# A nanobody against an acylphosphatase-like domain

The starting design is a nanobody that sits across a helix and the neighbouring strands of an acylphosphatase-like domain-containing protein from Ignisphaera aggregans.

The target: MMCLKIYIKGVVKGVGYLAYIYIQAERLSIKGYARYFSDDIVEVVAIGSEDTVSRFVDRLRFHDTMAIVNNIEINKCSDIALTNVESFEIYFS

The starting nanobody: EVQLVESGGGVVQPGGSLRLSCVASRIDVSKNVMAWYRQTPGNQRDWLATIFNDGTINYADSVKGRFTVSRDNAKNTVYLQMNSLRPEDTALYYCRDFNRGYWGQGTLVTVSS

In silico complex, binder last:
């Protein structure tokens, strides 16, 4: 199991990108969350197998929404206890 | 443009060792999530190990205890030390930069008696 914290910078608000991320996470059984970190940054926590998380990151990068992804920063999840996360959640605010 | 160049592959007997190198350009391996994969003909690439930007390393169960990842930040290089090699380790070995999604060209490892 792998946990990544991902920051996606670009034109990402009001363009259907969070909903797209949710759909991809459900299709790949990714757990975690997505939310707006700021007007131009989406924060994503992705928890899953190395293979499915790798595929999920590719879908964040190569999406079919109106979003413009300028930069993706990826780090290991911090020491937050994420082991009990059972779903993928979206936070619009 | 980002380039990842793998090297160090070759032919080795079972039980032998090899060290693979992945030299990166135009990214900083110490700041990126880097990984090793391998691929056999007709199959998808199999994940082997990930080295995170904080230096933490995860291994696939199939190689844990036999393979070791390290990096040399001064040379902008990630290594895969492979010990106790088996015929089933025969594959094309790739490194990947997760942050930019780039793959190297691969280096071939053949383990045969």
């Amino acid at each position: 199991m792998m946990c990544l914290k991902i920051y996606i910078k670009g034109v990402v608000k009001g363009v259907g990108y969070l909903a797209y991320i949710y759909i991809q996470a459900e299709r790949l059984s990714i757990k975690g969350y997505a939310r707006y970190f700021s007007d131009d940054i989406v924060e994503v926590v992705a928890i899953g197998s190395e293979d499915t998380v790798s595929r999920f990151v590719d879908r964040l990068r190569f999406h079919d929404t109106m979003a413009i992804v300028n930069n993706i920063e990826i780090n290991k999840c911090s020491d937050i206890a994420l082991t009990n996360v059972e779903s993928f959640e979206i936070y619009f605010s | 443009e980002v380039q990842l160049v793998e090297s160090g592959g070759g032919v080795v007997q079972p039980g032998g060792s090899l060290r693979l190198s992945c030299v990166a350009s135009r990214i900083d391996v110490s700041k990126n999530v880097m990984a090793w994969y391998r691929q056999t003909p007709g199959n998808q690439r199999d994940w082997l190990a990930t080295i995170f930007n904080d230096g933490t390393i995860n291994y696939a169960d199939s190689v844990k205890g036999r393979f070791t990842v390290s990096r040399d930040n001064a040379k902008n290089t990630v290594y895969l030390q492979m010990n106790s090699l088996r015929p089933e380790d025969t594959a094309l070995y790739y490194c990947r930069d997760f942050n930019r999604g780039y793959w190297g060209q691969g280096t071939l490892v053949t383990v045969s008696s």

Residues are numbered sequentially along each chain, without an antibody numbering scheme. The nanobody's CDR1 and CDR2 loops rest on the target's strands, while CDR3 runs along the helix. Two framework residues also meet that helix: Tyr37 hydrogen-bonds to target Ser54, and Trp47 leans on target Glu50.

All structures and outcomes here are computed predictions, not measurements. Each step alters the current lead, the best design so far, and is compared with it.

## The binding loops

What is the net effect of Val33→Met on binding? A predicted loss. In CDR1, Val33 rests against target Ile74. Methionine is also hydrophobic, though longer and more flexible, yet the variant finds no reliable placement. The contacts don't explain why.

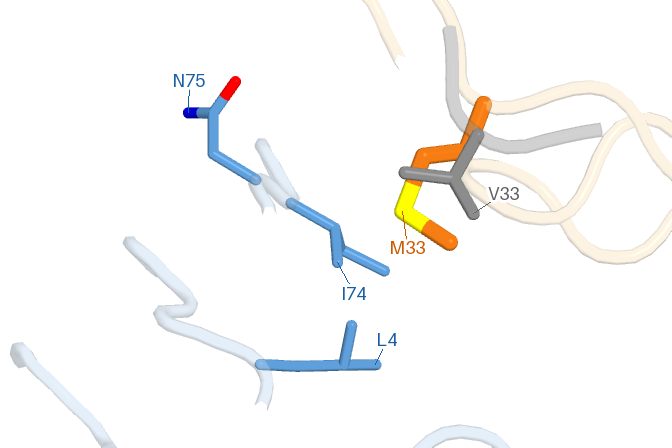
Val33→Met near target Leu4, Ile74 and Asn75, with the old side chain gray, the new one orange and target residues blue. Throughout, dashed lines are the polar contacts of just the one model drawn; the text goes by what most predictions agree on, which may be fewer bonds.

How does Val33→Arg/Phe52→Leu/Arg96→Ser/Phe98→His affect complex formation? It is predicted to be disfavoured. Phe52 in CDR2 covers target Met2, Leu4 and Lys76. In CDR3, Phe98 lies against target Ser54, and Arg96 forms a salt bridge with target Asp58. Giving up that bridge and much hydrophobic surface may be why the docking becomes uncertain.

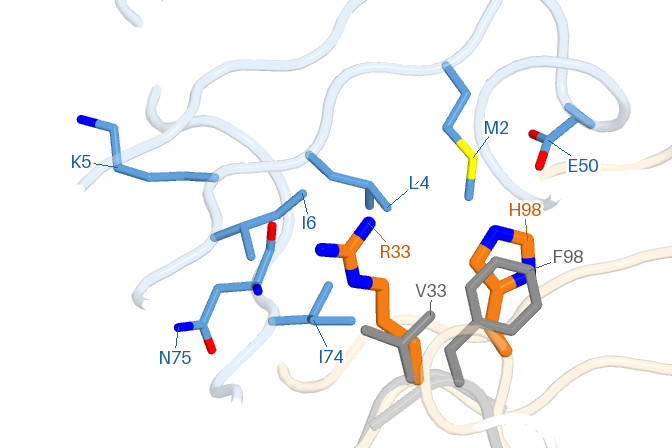
Phe98→His and Val33→Arg, laid onto the earlier pose, near target Met2, Leu4 and Ile74.

Is the Thr50→Arg/Phe52→Leu/Asp54→Gln/Gly101→Asp variant tighter or looser? Looser, by prediction, with no dependable pose. Asp54 in CDR2 and Gly101 in CDR3 only graze the target, but Thr50 and Phe52 both touch target Met2. A long, charged arginine may suit that greasy spot poorly, although no substitution is tested alone.

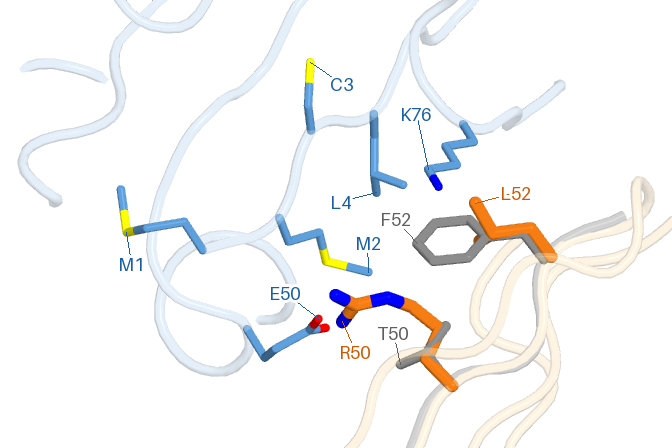
Phe52→Leu and Thr50→Arg, laid onto the earlier pose, near target Met2, Leu4 and Lys76.

Does the nanobody bind better with Phe98→Arg/Asn99→Tyr? No, it is expected to bind worse. Both CDR3 residues make backbone hydrogen bonds with target Arg61, and Asn99 also touches target Ile74. Added charge and bulk may disturb this stretch of loop, and the variant has no clear position.

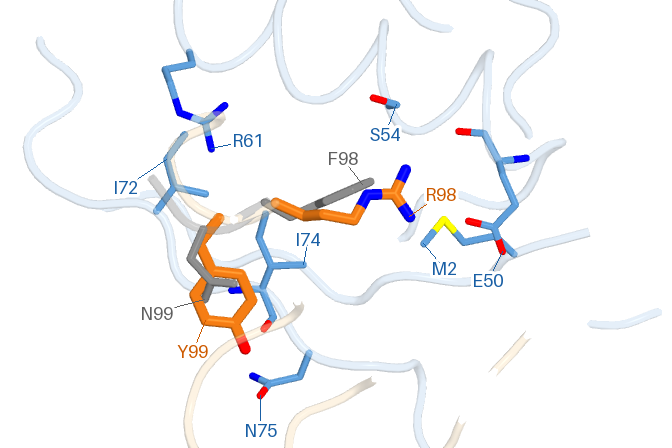
Asn99→Tyr and Phe98→Arg, laid onto the earlier pose, near target Ser54, Arg61 and Ile74.

Would dropping Val33→Ser/Thr56→Lys/Arg96→His/Arg100→Asn mean missing a better binder? No, predicted binding declines and the pose is unresolved. Arg100 in CDR3 only brushes target Arg61. However, Ser33 offers target Ile74 less hydrophobic surface, Lys56 brings like charge toward target Lys76, and His96 is unlikely to keep the salt bridge.

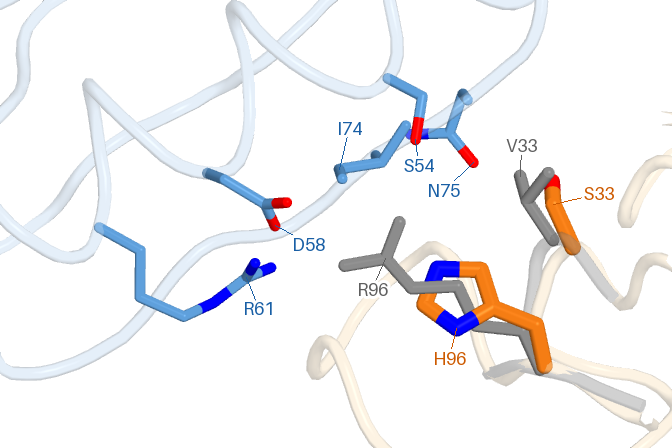
Arg96→His and Val33→Ser, laid onto the earlier pose, near target Asp58, Arg61 and Ile74.

## CDR2 and the target's strands

What does Phe52→Leu/Asn58→Thr do to binding overall? The prediction is a net loss, without a settled complex. Asn58 hardly reaches target Met1 and Glu50, so suspicion falls on the aromatic ring that Phe52 lays across the strands, though the pair is not separated.

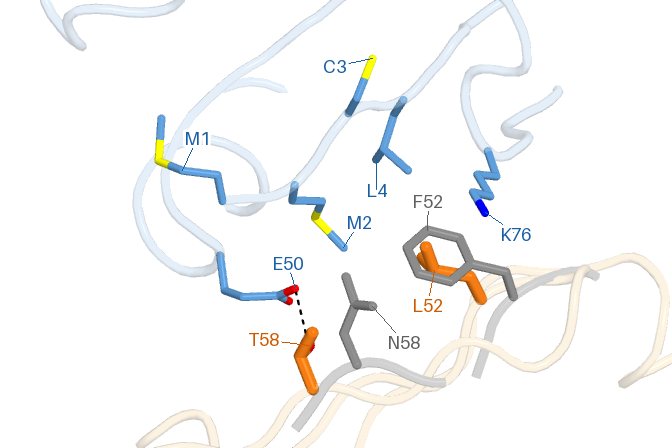
Phe52→Leu and Asn58→Thr near target Met2, Leu4, Glu50 and Lys76.

Will Thr50→Val favour the complex? It is predicted to disfavour it. Valine has nearly the shape of threonine and would seem to suit the neighbouring target Met2, but no convincing pose emerges. The missing hydroxyl may matter in a way the contacts don't show.

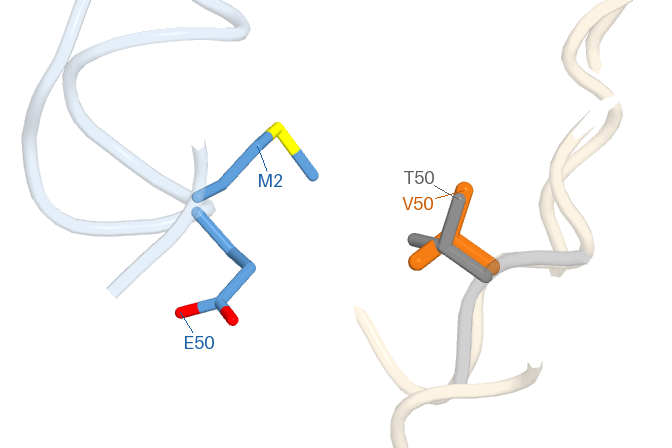
Thr50→Val near target Met2 and Glu50.

Does Asn58→Glu tighten or loosen binding? It is expected to loosen it. Asn58 sits at the fringe of the interface, and the variant cannot be placed with confidence. The longer acidic side chain might approach target Glu50, but that is a guess.

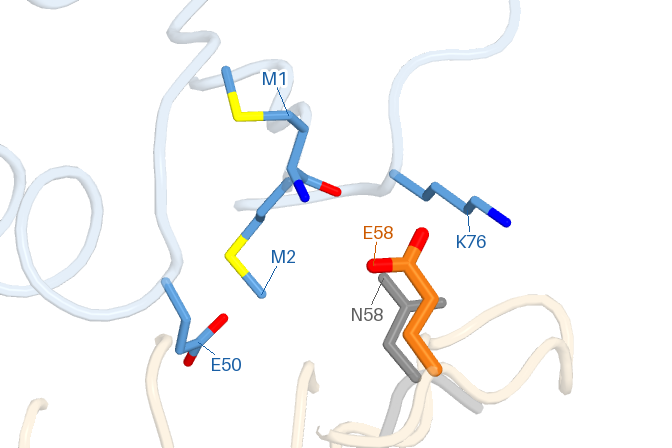
Asn58→Glu near target Met1, Met2, Glu50 and Lys76.

Is binding better with Thr56→Val? No, it is modelled as worse, with an uncertain pose. Thr56 lies against target Lys76. Valine keeps the shape but removes the hydroxyl, so a polar group may be preferable beside that lysine.

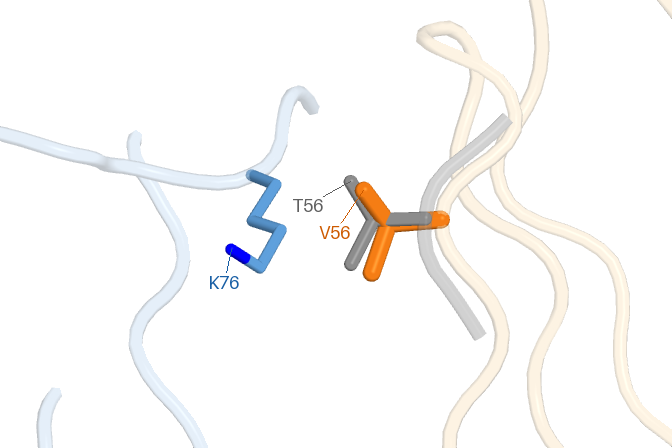
Thr56→Val beside target Lys76.

## CDR3 and the helix

Would anything be missed by skipping Thr56→Trp/Arg96→Glu/Phe98→Trp/Gly101→Glu? No, predicted binding falls, and the variant has no stable placement. Glu96 turns the salt bridge with target Asp58 into a likely repulsion, and Glu101 adds another acid nearby. Any effect of the tryptophans is hidden among these changes.

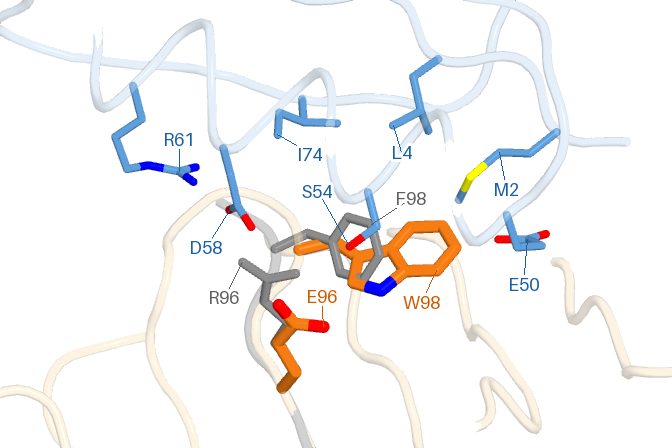
Phe98→Trp and Arg96→Glu, laid onto the earlier pose, near target Met2, Ser54 and Asp58.

Where does Phe98→Trp/Arg100→Asn leave binding? With a predicted net gain, so this becomes the current lead. Trp98 keeps the contact with target Ser54 and the backbone bond to target Arg61, and its larger ring also reaches target Met2. Asn100 still only skims that arginine, but no longer shares its charge. Either substitution could contribute.

Nearby, Asn58 takes over from Thr50 against target Met2, and Asn99 gains a hydrogen bond to the backbone of target Ile72. Asn53 in CDR2 stops packing against target Asn75, though their hydrogen bond remains.

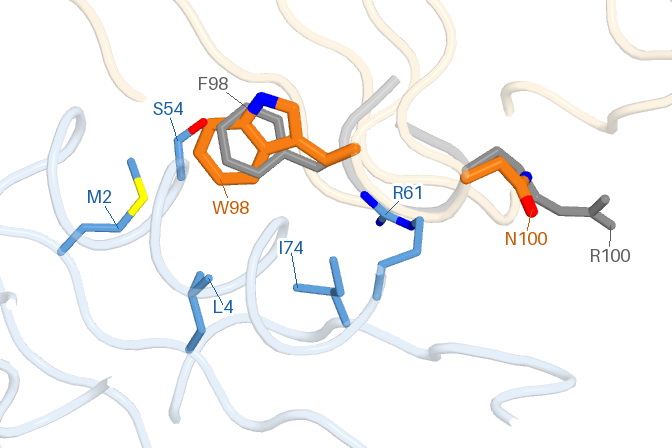
Phe98→Trp and Arg100→Asn near target Met2, Ser54 and Arg61.

What does Gly101→Ser mean for complex formation? It is predicted to be favoured, and the substitution joins the current lead. Glycine scarcely touches target Arg61, whereas serine hydrogen-bonds to target Asp58 and nestles against target Phe62. Its small hydroxyl-bearing side chain seems to satisfy the acid without crowding the ring.

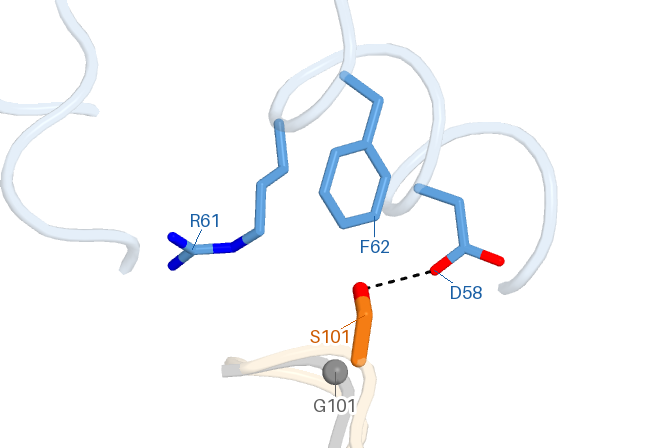
Gly101→Ser near target Asp58, Arg61 and Phe62.

Is Asn53→Ser/Asn58→Glu/Arg96→Lys/Asn99→Asp a tighter or a looser binder? Far looser, in the prediction, with no trustworthy pose. Every replaced residue has a polar partner on the target: Asn53 has Asn75, Asn58 now has Lys76, Arg96 has Asp58, and Asn99 has Ile72. Even related side chains differ in reach and bonding, which may unravel this network.

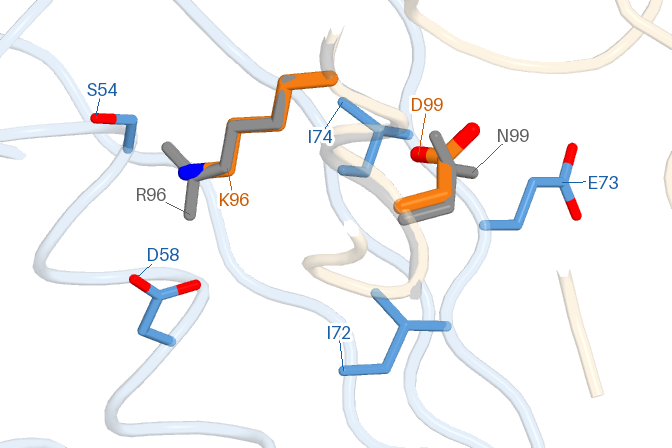
Asn99→Asp and Arg96→Lys, laid onto the earlier pose, near target Asp58, Ile72 and Ile74.

Does Asn53→Asp/Arg96→Met/Asn99→Phe/Ser101→Leu improve binding? No, it is predicted to be much worse, and the docking is unclear. Met96 and Leu101 cannot supply the polar bonds to target Asp58, while Phe99 and Asp53 lose the amides facing the target's strand. Hydrophobic bulk seems a poor replacement along this polar edge.

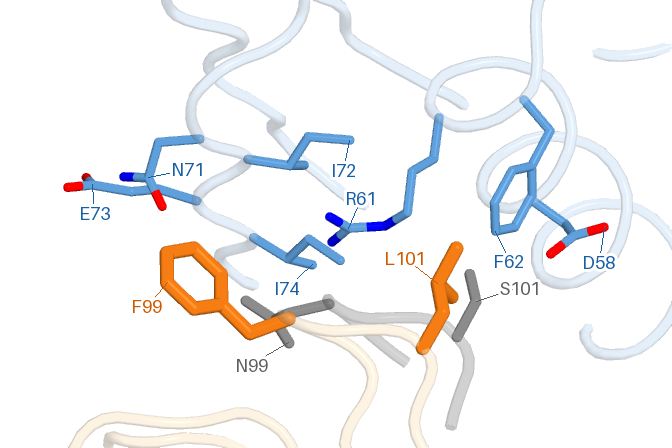
Asn99→Phe and Ser101→Leu near target Asp58, Phe62 and Ile72.

## The hydrophobic patch on the strands

Would leaving out Val33→Met/Phe52→Tyr/Ile57→Leu/Asn58→Asp mean missing a better binder? Yes, predicted binding is far better, and the whole set enters the current lead. Where valine touches only target Ile74, Met33 also spans target Met2 and Leu4. Tyr52 gives those two up and stays against target Lys76. Asp58 loses the asparagine's contacts, and CDR2 position 57 has no lasting contact before or after.

Elsewhere, Tyr37 gains a hydrogen bond to target Glu50, and both it and Trp98 now press against that residue. Val33→Met alone is unfavourable in the starting design, so its value probably depends on its neighbours, perhaps on space vacated at position 52. No single substitution can take the credit.

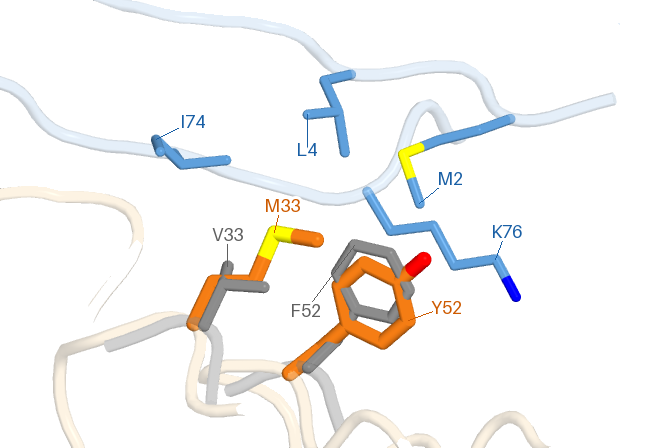
Phe52→Tyr and Val33→Met near target Met2, Leu4, Ile74 and Lys76.

## Between helix and strands

What is the net result of Trp98→Asn? A predicted loss of binding. By now Trp98 bridges target Met2 and Leu4 on the strands and Glu50, Val53, Ser54 and Val57 on the helix. The small, polar asparagine only brushes target Ser54, Val57 and Ile74, apparently leaving this largely hydrophobic pocket underfilled.

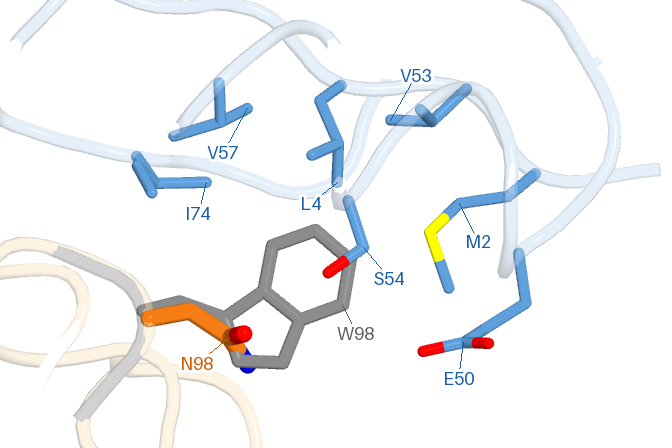
Trp98→Asn near target Met2, Leu4, Val53, Ser54 and Val57.

How does the complex fare with Asn99→Asp? Its formation is predicted to be disfavoured. Aspartate keeps the backbone bond to target Arg61 and the contact with target Ile74, which Trp98 now touches too. But the hydrogen bond to the target's backbone moves from Ile72 to Ile74. Asparagine can donate a bond to a backbone carbonyl and charged aspartate cannot, which may explain the preference.

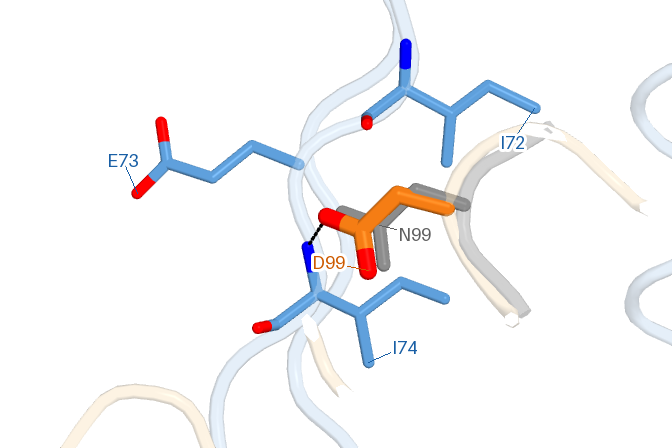
Asn99→Asp near target Ile72, Glu73 and Ile74.

Is the Trp98→Ser/Ser101→Arg variant held more tightly or more loosely? Much more loosely, by prediction, with no credible placement. Serine cannot fill the tryptophan's pocket. Arg101 could in principle pair with target Asp58, but it may crowd target Phe62 or be repelled by target Arg61.

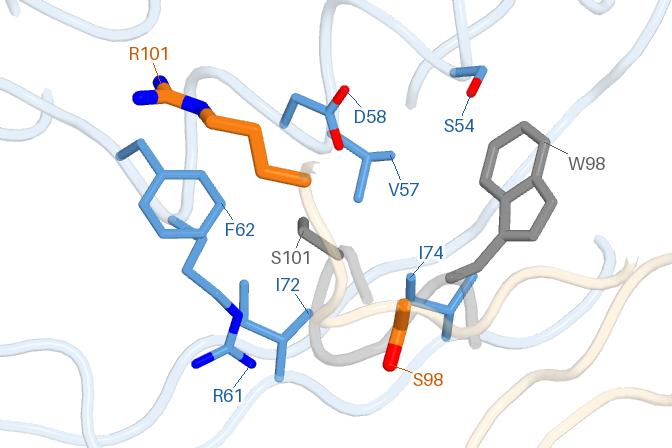
Trp98→Ser and Ser101→Arg near target Val57, Asp58, Arg61 and Phe62.

Does the nanobody bind better with Tyr52→Ile/Asn99→Val? No, it is expected to bind far worse, and its position is uncertain. Isoleucine removes the flat ring lying against target Lys76, and valine has no amide to offer the backbone of target Ile72. Either loss could be responsible.

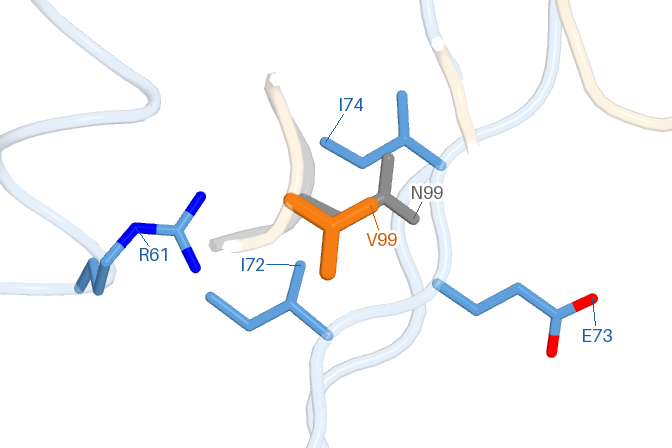
Asn99→Val near target Arg61, Ile72 and Ile74.

## What this target wants

The best design carries Val33→Met/Phe52→Tyr/Ile57→Leu/Asn58→Asp/Phe98→Trp/Arg100→Asn/Gly101→Ser. It is predicted to bind far better than the start, with a confidently modelled interface.

Its sequence: EVQLVESGGGVVQPGGSLRLSCVASRIDVSKNMMAWYRQTPGNQRDWLATIYNDGTLDYADSVKGRFTVSRDNAKNTVYLQMNSLRPEDTALYYCRDWNNSYWGQGTLVTVSS

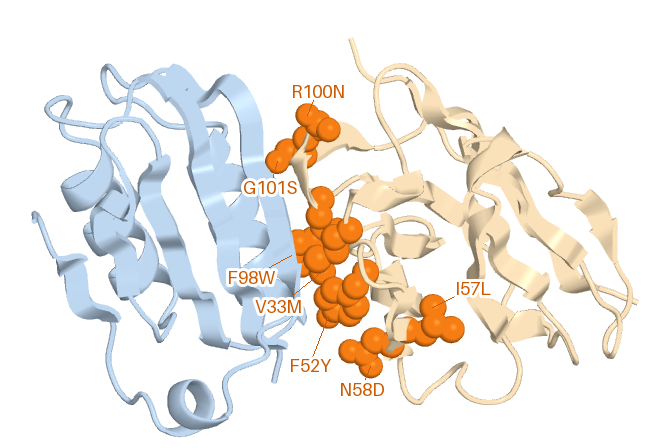
The final complex, with the target pale blue, the nanobody pale orange and side chains that differ from the start as orange spheres.

The predictions favour a hydrophobic centre, with a large aromatic, Trp98, wedged between the target's helix and strands. Beside it, Met33 covers target Met2, Leu4 and Ile74, though it is favoured only together with other changes. Tyr52 and Thr56 lie against target Lys76, while framework Tyr37 and Trp47 meet target Glu50.

Around that centre, they favour well-matched polar side chains: Arg96 and a small Ser101 for target Asp58, Asn99 for the backbone of target Ile72, and Asn53 for target Asn75.

They argue against shrinking position 98, putting an acid at 99, or replacing Thr50 or Thr56 with valine. Losing Arg96 or the ring at 52, or making position 99 hydrophobic, also looks unfavourable, although that evidence comes only from combined substitutions.